Mutating a nanobody against a bacterial HPt domain-containing protein

The target is a bacterial HPt domain-containing protein, or possibly one domain of it.

Target sequence: MKYSVVIDRDLEDLIPGFLQKRQEDINAIVTAADSKDSETIRVIGHTLKGIGGGYGFDRITELGAAIEQAGKQQEPVRARELAQELKQYLEVVEICYE

Starting nanobody, numbered sequentially along the chain, as is the target: DVQLVESGGGLVQPGGSLRLSCAASGFTFGIITMGWFRQAPGKEREFIGAIEVAANSPFYAVSEKGRFTISRDNSKNTLYLQMNSLRPEDTAVYYCAAYALTPDGRPASLYWGQGTLVTVSS

This is the structural model for those sequences.
Amino acid sequence: MKYSVVIDRDLEDLIPGFLQKRQEDINAIVTAADSKDSETIRVIGHTLKGIGGGYGFDRITELGAAIEQAGKQQEPVRARELAQELKQYLEVVEICYE
Amino acid sequence: DVQLVESGGGLVQPGGSLRLSCAASGFTFGIITMGWFRQAPGKEREFIGAIEVAANSPFYAVSEKGRFTISRDNSKNTLYLQMNSLRPEDTAVYYCAAYALTPDGRPASLYWGQGTLVTVSS
């Protein structure tokens, strides 16, 4: 287990849904990349950056910023690669509540 | 002062429908997520679902069976819970919650309303 995150215990009930939404974001990025929809990539990246910061998932924030930049630069292949990195992160992240 | 005010609770017959509202005010730096919870007497608080404000995108507890729909009116900063096909087991105090930045820019916190009672009974 390579990643861990400490989350406010008051948020515990929200976290399963939060993580499920990130899987939907991954799918949307892949679809947008395949159709070269760079604006959708930028918007999703921007949202991921904000949501990651709000919940304290620093890696989601980092990946969100990179995805946003890939959208701004019209780099759908890079965006797809970053979506795969996000998927891998979500599969291994360990969440601790305090 | 930040405030969440639920309304729309009351007595409803089994099979009926009810729409709850939660008006949010005083959230200067914005709300990240709003959600609905409920607590029946003597039971633990139960997550129903939430909406990510920026994406206007709802999500629901795994146990939710599709009878409830969450929506939000961005222009009024109001969260809704549409409850259909109500059963006596849905009797509970329903709480609105908001995960939001503090007015003075401190880290985000979870804020709670005071709740609205829903009673499903003949």
């Amino acid at each position: 287990m390579k990643y861990s995150v400490v989350i406010d215990r008051d948020l515990e009930d929200l976290i399963p849904g939060f993580l499920q939404k990130r899987q939907e974001d991954i799918n949307a990025i892949v679809t947008a990349a395949d159709s070269k929809d760079s604006e959708t990539i930028r918007v999703i990246g921007h949202t991921l950056k904000g949501i990651g910061g709000g919940y304290g998932f620093d890696r989601i924030t980092e990946l969100g910023a990179a995805i946003e930049q890939a959208g701004k630069q019209q780099e759908p292949v890079r965006a797809r690669e970053l979506a795969q990195e996000l998927k891998q992160y979500l599969e291994v992240v360990e969440i601790c509540y305090e | 002062d930040v405030q969440l005010v639920e309304s729309g609770g009351g007595l409803v017959q089994p099979g009926g429908s009810l729409r709850l509202s939660c008006a949010a005010s005083g959230f200067t730096f914005g709300i990240i997520t709003m959600g609905w919870f409920r607590q029946a007497p003597g039971k633990e608080r139960e997550f129903i679902g939430a909406i990510e404000v920026a994406a206007n995108s709802p999500f629901y507890a795994v146990s939710e069976k599709g009878r409830f729909t969450i929506s939000r009116d961005n222009s009024k900063n109001t969260l809704y819970l549409q409850m259909n096909s109500l059963r006596p087991e849905d009797t509970a105090v329903y709480y609105c919650a908001a995960y939001a930045l503090t007015p003075d820019g401190r880290p985000a916190s979870l804020y709670w309303g005071q709740g609205t009672l829903v009673t499903v009974s003949s």

All structures and binding outcomes here are computed predictions, not measurements.

1. For E52L+S57E+F59M, predicted affinity fell below that of the parent (the best design so far, here the starting nanobody). In the parent's CDR2, E52 formed a salt bridge with target R22, S57 hydrogen-bonded to target K21, and F59 lay against target G17 and K21. The candidate could not be placed reliably. Leucine cannot form that bridge, but any of the three mutations could have contributed.

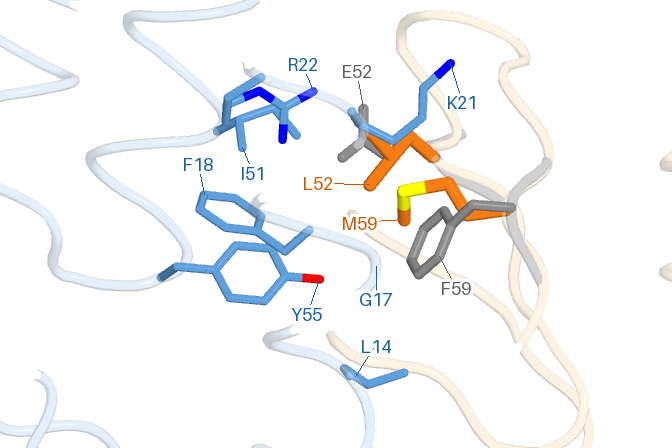
F59M and E52L overlaid on the parent's pose near target G17, K21 and R22, with old side chains gray, new ones orange and target residues blue. Throughout, dashed lines are the polar contacts of just the one model drawn; the description keeps to bonds found in a majority of the models.

2. Carrying T33R+S57R+F59I, the binder was predicted to attach much less firmly. T33 in CDR1 had hydrogen-bonded to target Y55, and no trustworthy pose showed what replaced that bond. Arginine may have been too bulky there, while binder R57 would have brought positive charge toward target K21.

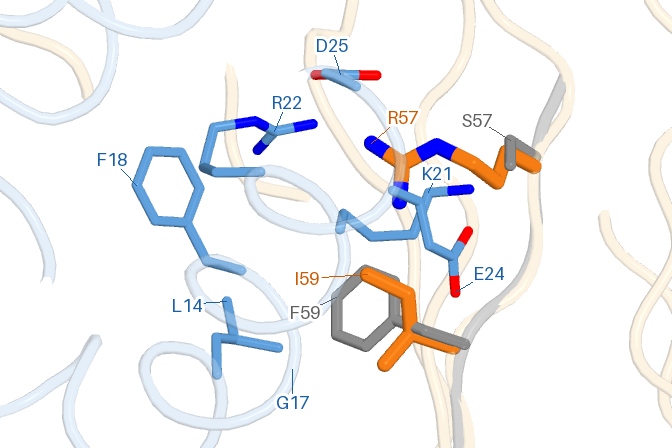
F59I and S57R overlaid on the parent's pose near target G17 and K21.

3. Following E52Q+L110Y, modelled binding was far weaker. Glutamine has roughly glutamate's shape but lacks the charge that paired with target R22, and tyrosine needs more room than the CDR3 leucine that rested against target D10. With the candidate's placement uncertain, both explanations remained inferences.

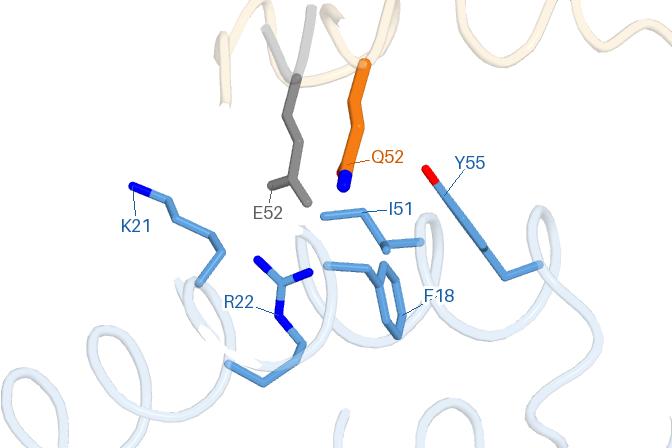
E52Q with target F18, K21, R22 and I51.

4. The modelling suggested that I32Q+E52Y+F59Q greatly loosened binding. Binder I32 had sat against target G54 and Y55. No dependable pose emerged, but making two hydrophobic contact residues polar while removing the acid facing target R22 plausibly cost both packing and charge pairing.

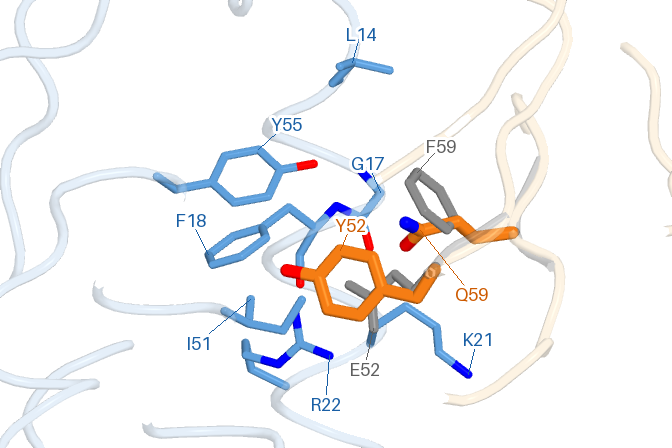
E52Y and F59Q overlaid on the parent's pose near target G17, K21 and R22.

5. The I32V+L110D candidate's computed affinity appeared lower than the parent's. Its contacts could not be assigned with confidence. Valine shortened the side chain beside target G54 and Y55, and aspartate would have put a negative charge next to target D10, where repulsion seemed likely.

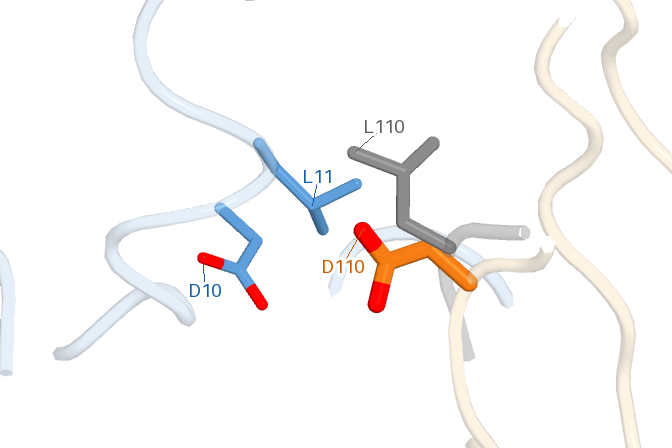
L110D with target D10 and L11.

6. For F59S+Y99D, predicted affinity dropped sharply. In the parent, CDR3's Y99 touched target L11, G54 and Y55 and hydrogen-bonded to that glycine's backbone. The candidate's pose was unresolved, though losing two aromatic rings and placing a charge against a largely nonpolar patch could explain the drop.

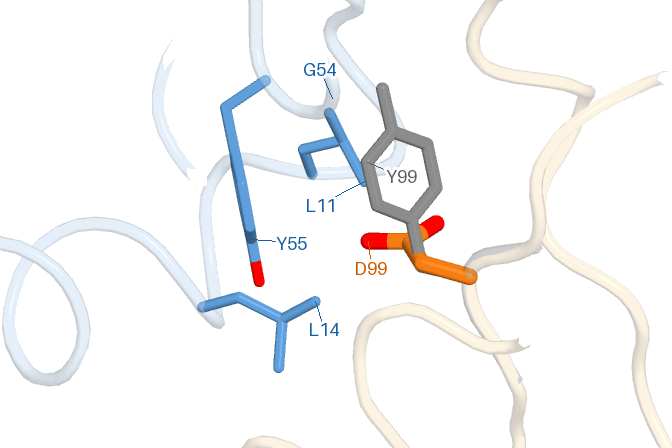
Y99D overlaid on the parent's pose near target L11, G54 and Y55.

7. With S57E+Y99V, the binder was expected to hold the target more firmly. Binder E57 replaced serine's hydrogen bond to target K21 with a salt bridge, despite lying near the like-charged target E24. V99 kept only the contact with target L11, but binder A108 now lay against target G54 and made a backbone-to-backbone hydrogen bond with it. The smaller valine may have let CDR3 settle closer, although neither mutation was tested alone. This candidate became the parent.

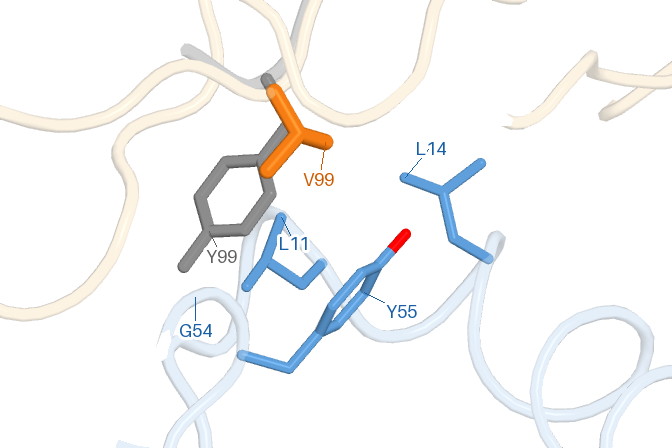
Y99V with target L11, L14, G54 and Y55.

8. After T33I+E52A+A108N, the binder bound far more weakly in the prediction. There was no reliable complex to inspect. Isoleucine lacks the hydroxyl that suited target Y55, alanine cannot pair with target R22, and asparagine may have crowded the close approach to target G54.

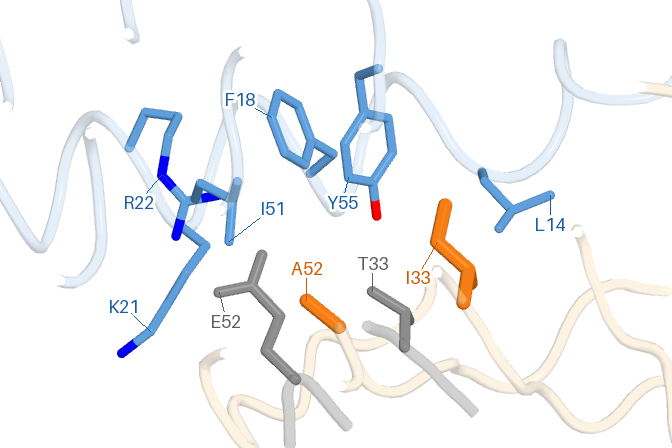
E52A and T33I with target R22, I51 and Y55.

9. The modelled complex suggested that G30R+E57S tightened binding. Restoring serine traded the salt bridge with target K21 for a hydrogen bond and removed the acid near target E24, perhaps relieving repulsion. Binder position 30 made no persistent contact as glycine or arginine, so the contacts did not reveal its contribution. Both mutations were carried forward.

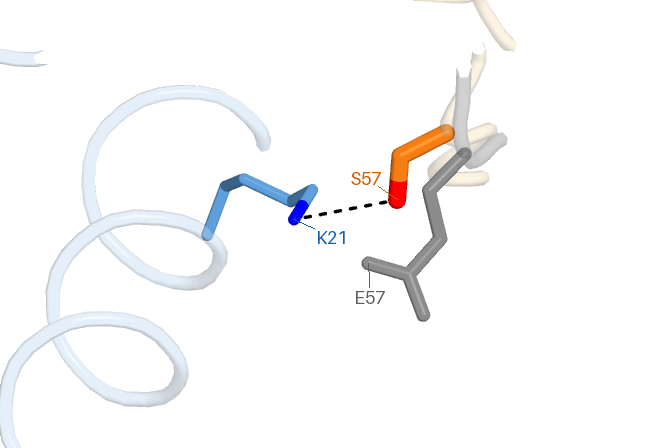
E57S with target K21.

10. For the I32W+L110N candidate, predicted affinity seemed far below the parent's. Binder I32 had fitted against target G54 and Y55, and binder L110 against target D10 and L11. Tryptophan may have been too large for the first site and asparagine too polar for the second, but the pose was too uncertain to tell.

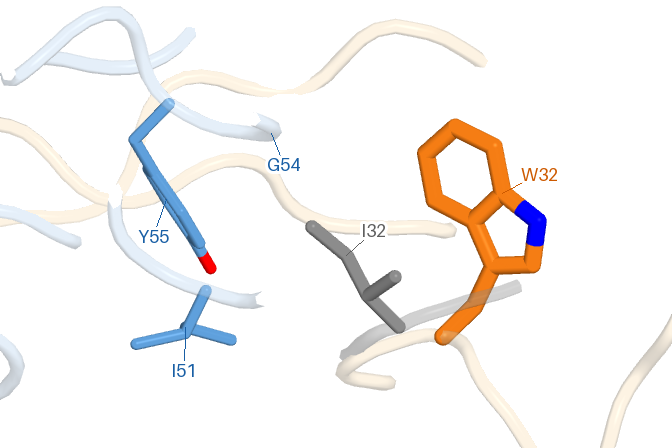
I32W overlaid on the parent's pose near target I51, G54 and Y55.

11. Computed affinity for T33D+L101V was reduced. Binder D33 still hydrogen-bonded to target Y55, whereas V101 only grazed target G54, where leucine had rested. Binder L110 gained contact with target L14, but framework F47 lost target D13 and S57 lost its bond to target K21. Looser packing, or the cost of partly burying an aspartate, may have been responsible.

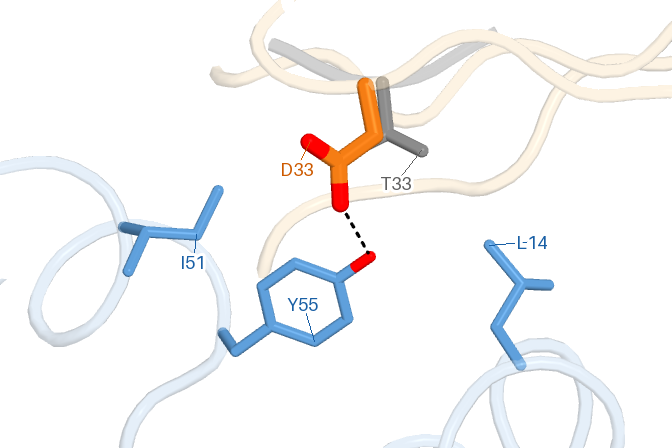
T33D with target L14, I51 and Y55.

12. Carrying S57G+P107G, the binder was predicted to attach more firmly. The contacts did not explain this: binder position 57 gave up its hydrogen bond to target K21, and G107 merely brushed target G53 and G54, much as proline had brushed the latter. Glycine's flexibility may have eased strain in either loop. This became the parent.

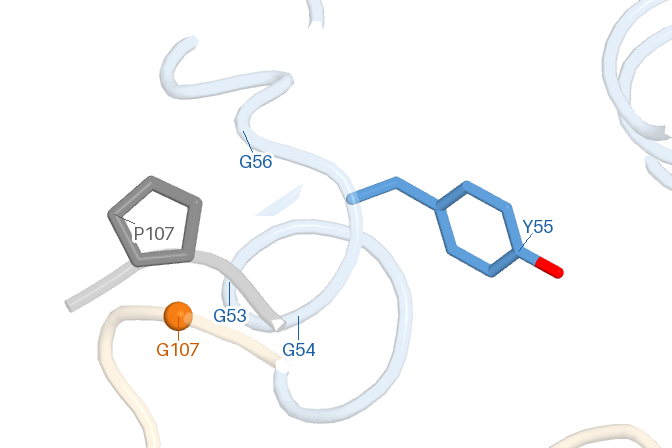
P107G with target G53, G54, Y55 and G56.

13. Following T102R+D104G+G107R, modelled binding was much stronger. Where glycine had hardly reached the target, binder R107 hydrogen-bonded to the backbone of target G53, lay against target G56 and formed a salt bridge with target D58. Binder positions 102 and 104 made no lasting contact before or after, so R107 was the likeliest contributor, though it was not isolated. Elsewhere, binder R30 bonded to the backbone of target G50, V99 reached target Y55, and L110 reached target L11. All three mutations were kept.

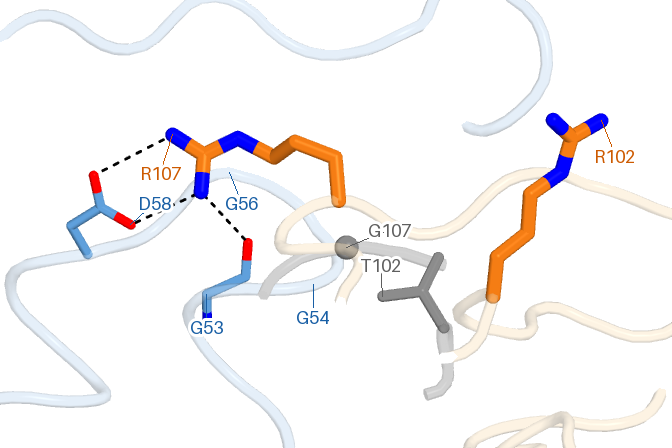
G107R and T102R with target G53, G54, G56 and D58.

14. The model indicated that R106Q+R107T loosened binding considerably. Binder position 106 was peripheral with either side chain, but T107 lost arginine's bond to target G53 and its bridge to target D58, and only skimmed the surface. Binder R30 also lost target G50. A short, neutral side chain apparently could not stand in for R107.

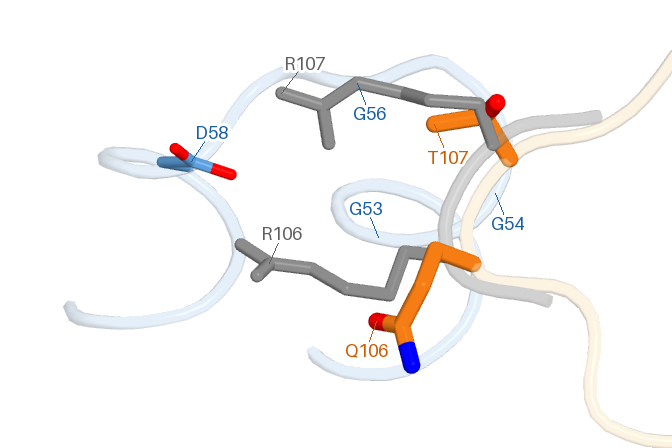
R107T and R106Q with target G53, G54, G56 and D58.

15. The F59Y+V99W candidate's computed affinity looked much lower than the parent's. Binder Y59 kept phenylalanine's contacts with target L14, G17 and K21. W99 kept target L11, exchanged target Y55 for L14, and bonded to the backbone of target D10. Meanwhile, binder A108 and L110 lost packing against target G54 and L11, respectively, and R30 lost its hydrogen bond. The bulky indole may have displaced its neighbours, though the added hydroxyl at 59 could also have mattered.

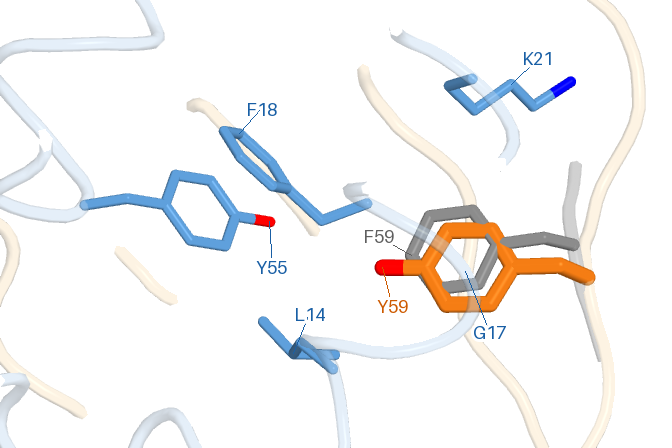
F59Y with target L14, G17, F18 and K21.

16. For R30D+R107Y, predicted affinity was severely compromised. Binder D30 lost arginine's hydrogen bond to the backbone of target G50. Y107 still lay against target G56 but no longer engaged target G53 or D58. Arginine offers reach, positive charge and donors for backbone carbonyls, a combination neither replacement supplied.

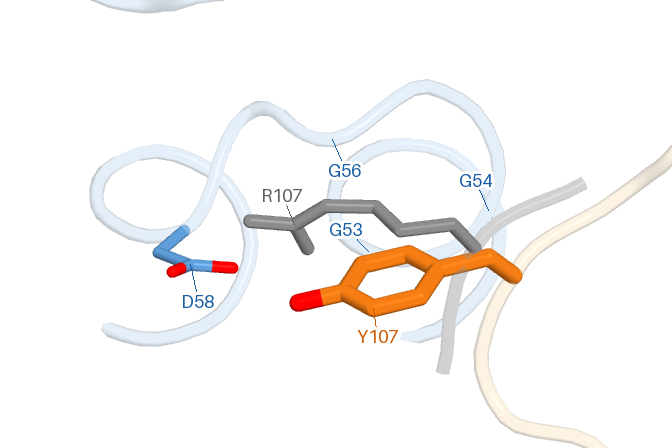
R107Y with target G53, G54, G56 and D58.

17. With R106K+R107I+L110R, the binder was expected to attach far less firmly. Binder R110 gave up leucine's contact with target L11 but gained a salt bridge to target D13 and a bond to the backbone of target D10. K106 stayed marginal, while I107 lost all of arginine's interactions and just grazed target D8. Binder R30, E52 and N56 also lost contacts. The new charge pair apparently could not offset these losses.

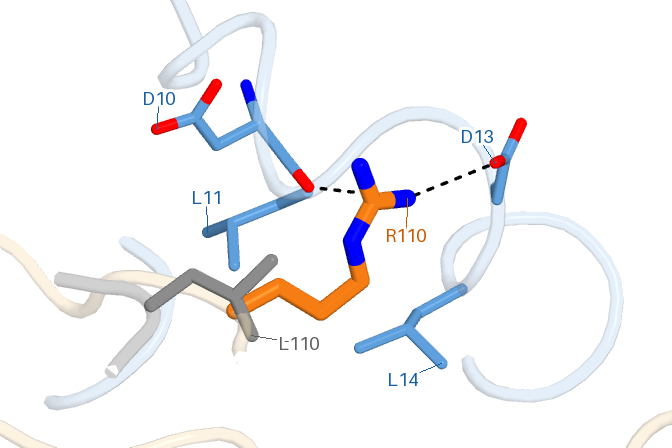
L110R with target D10, L11, D13 and L14.

18. After E52D+P58L, predicted binding was about as strong as before, and the parent was retained. Binder D52 kept the salt bridge with target R22, but touched target T47 instead of K21 and I51 and sat near the acidic target D25. L58, like proline, scarcely met target K21, and binder N56 and G57 lost their backbone bonds to that lysine. Keeping the bridge, along with a new contact between binder F59 and target F18, may have held the balance.

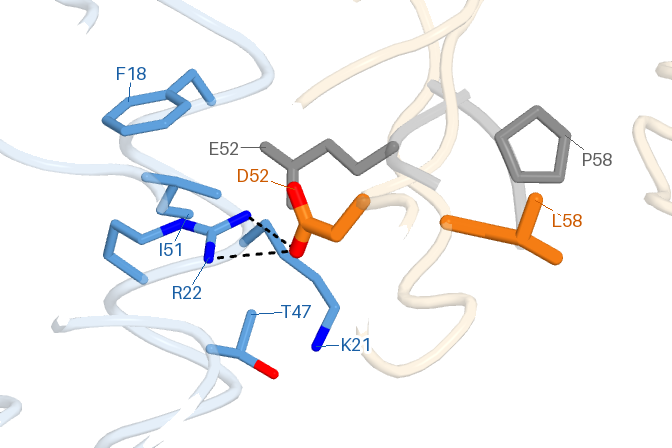
E52D and P58L with target K21, R22, T47 and I51.

19. The modelled complex suggested that L101Y+A108T greatly weakened binding. Binder Y101 extended its contact from target G54 to G53, and T108 still bonded to the backbone of target G54, though no longer through its own backbone. However, binder R107 lost its bonds to target G53 and D58, and R30 lost target G50. The larger side chains may have nudged CDR3 out of position.

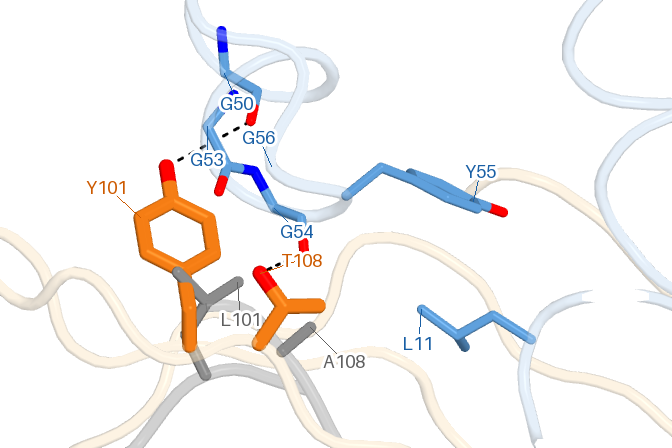
A108T and L101Y with target G50, G53, G54 and Y55.

The best design overall was candidate 13, which differed from the start by G30R+S57G+Y99V+T102R+D104G+P107R. It was predicted to bind far better than the start, with a confidently modelled interface.

Final sequence: DVQLVESGGGLVQPGGSLRLSCAASGFTFRIITMGWFRQAPGKEREFIGAIEVAANGPFYAVSEKGRFTISRDNSKNTLYLQMNSLRPEDTAVYYCAAVALRPGGRRASLYWGQGTLVTVSS

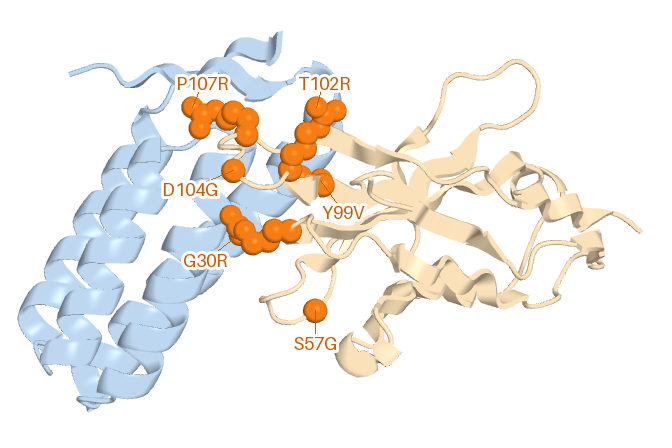
The whole final complex, with the target pale blue, the binder pale orange and side chains that differ from the start as orange spheres.

The predictions favor a CDR3 that fits closely around target G53 to D58, with arginine at binder position 107 to reach both backbone and acid. Around it they favor modest nonpolar side chains on the binder: V99 against target L11 and Y55, L101 and A108 against target G54, and L110 against target D10 and L11.

In CDR2, they favor an acid at 52 for target R22 and phenylalanine at 59 over target L14, G17 and K21. Glycine sufficed at 57, where the binder's backbone engaged target K21. In CDR1, they favor R30 for the backbone of target G50, I32 against target I51 and Y55, and T33 bonding to that tyrosine. Framework F37 and F47, never varied, covered target D13 and L14.

The predictions argue against removing the charge at binder position 52 or 107, adding bulk at 32, 99, 101 or 108, and making 110 polar or charged. Since every candidate combined mutations, these preferences for individual positions remain inferences.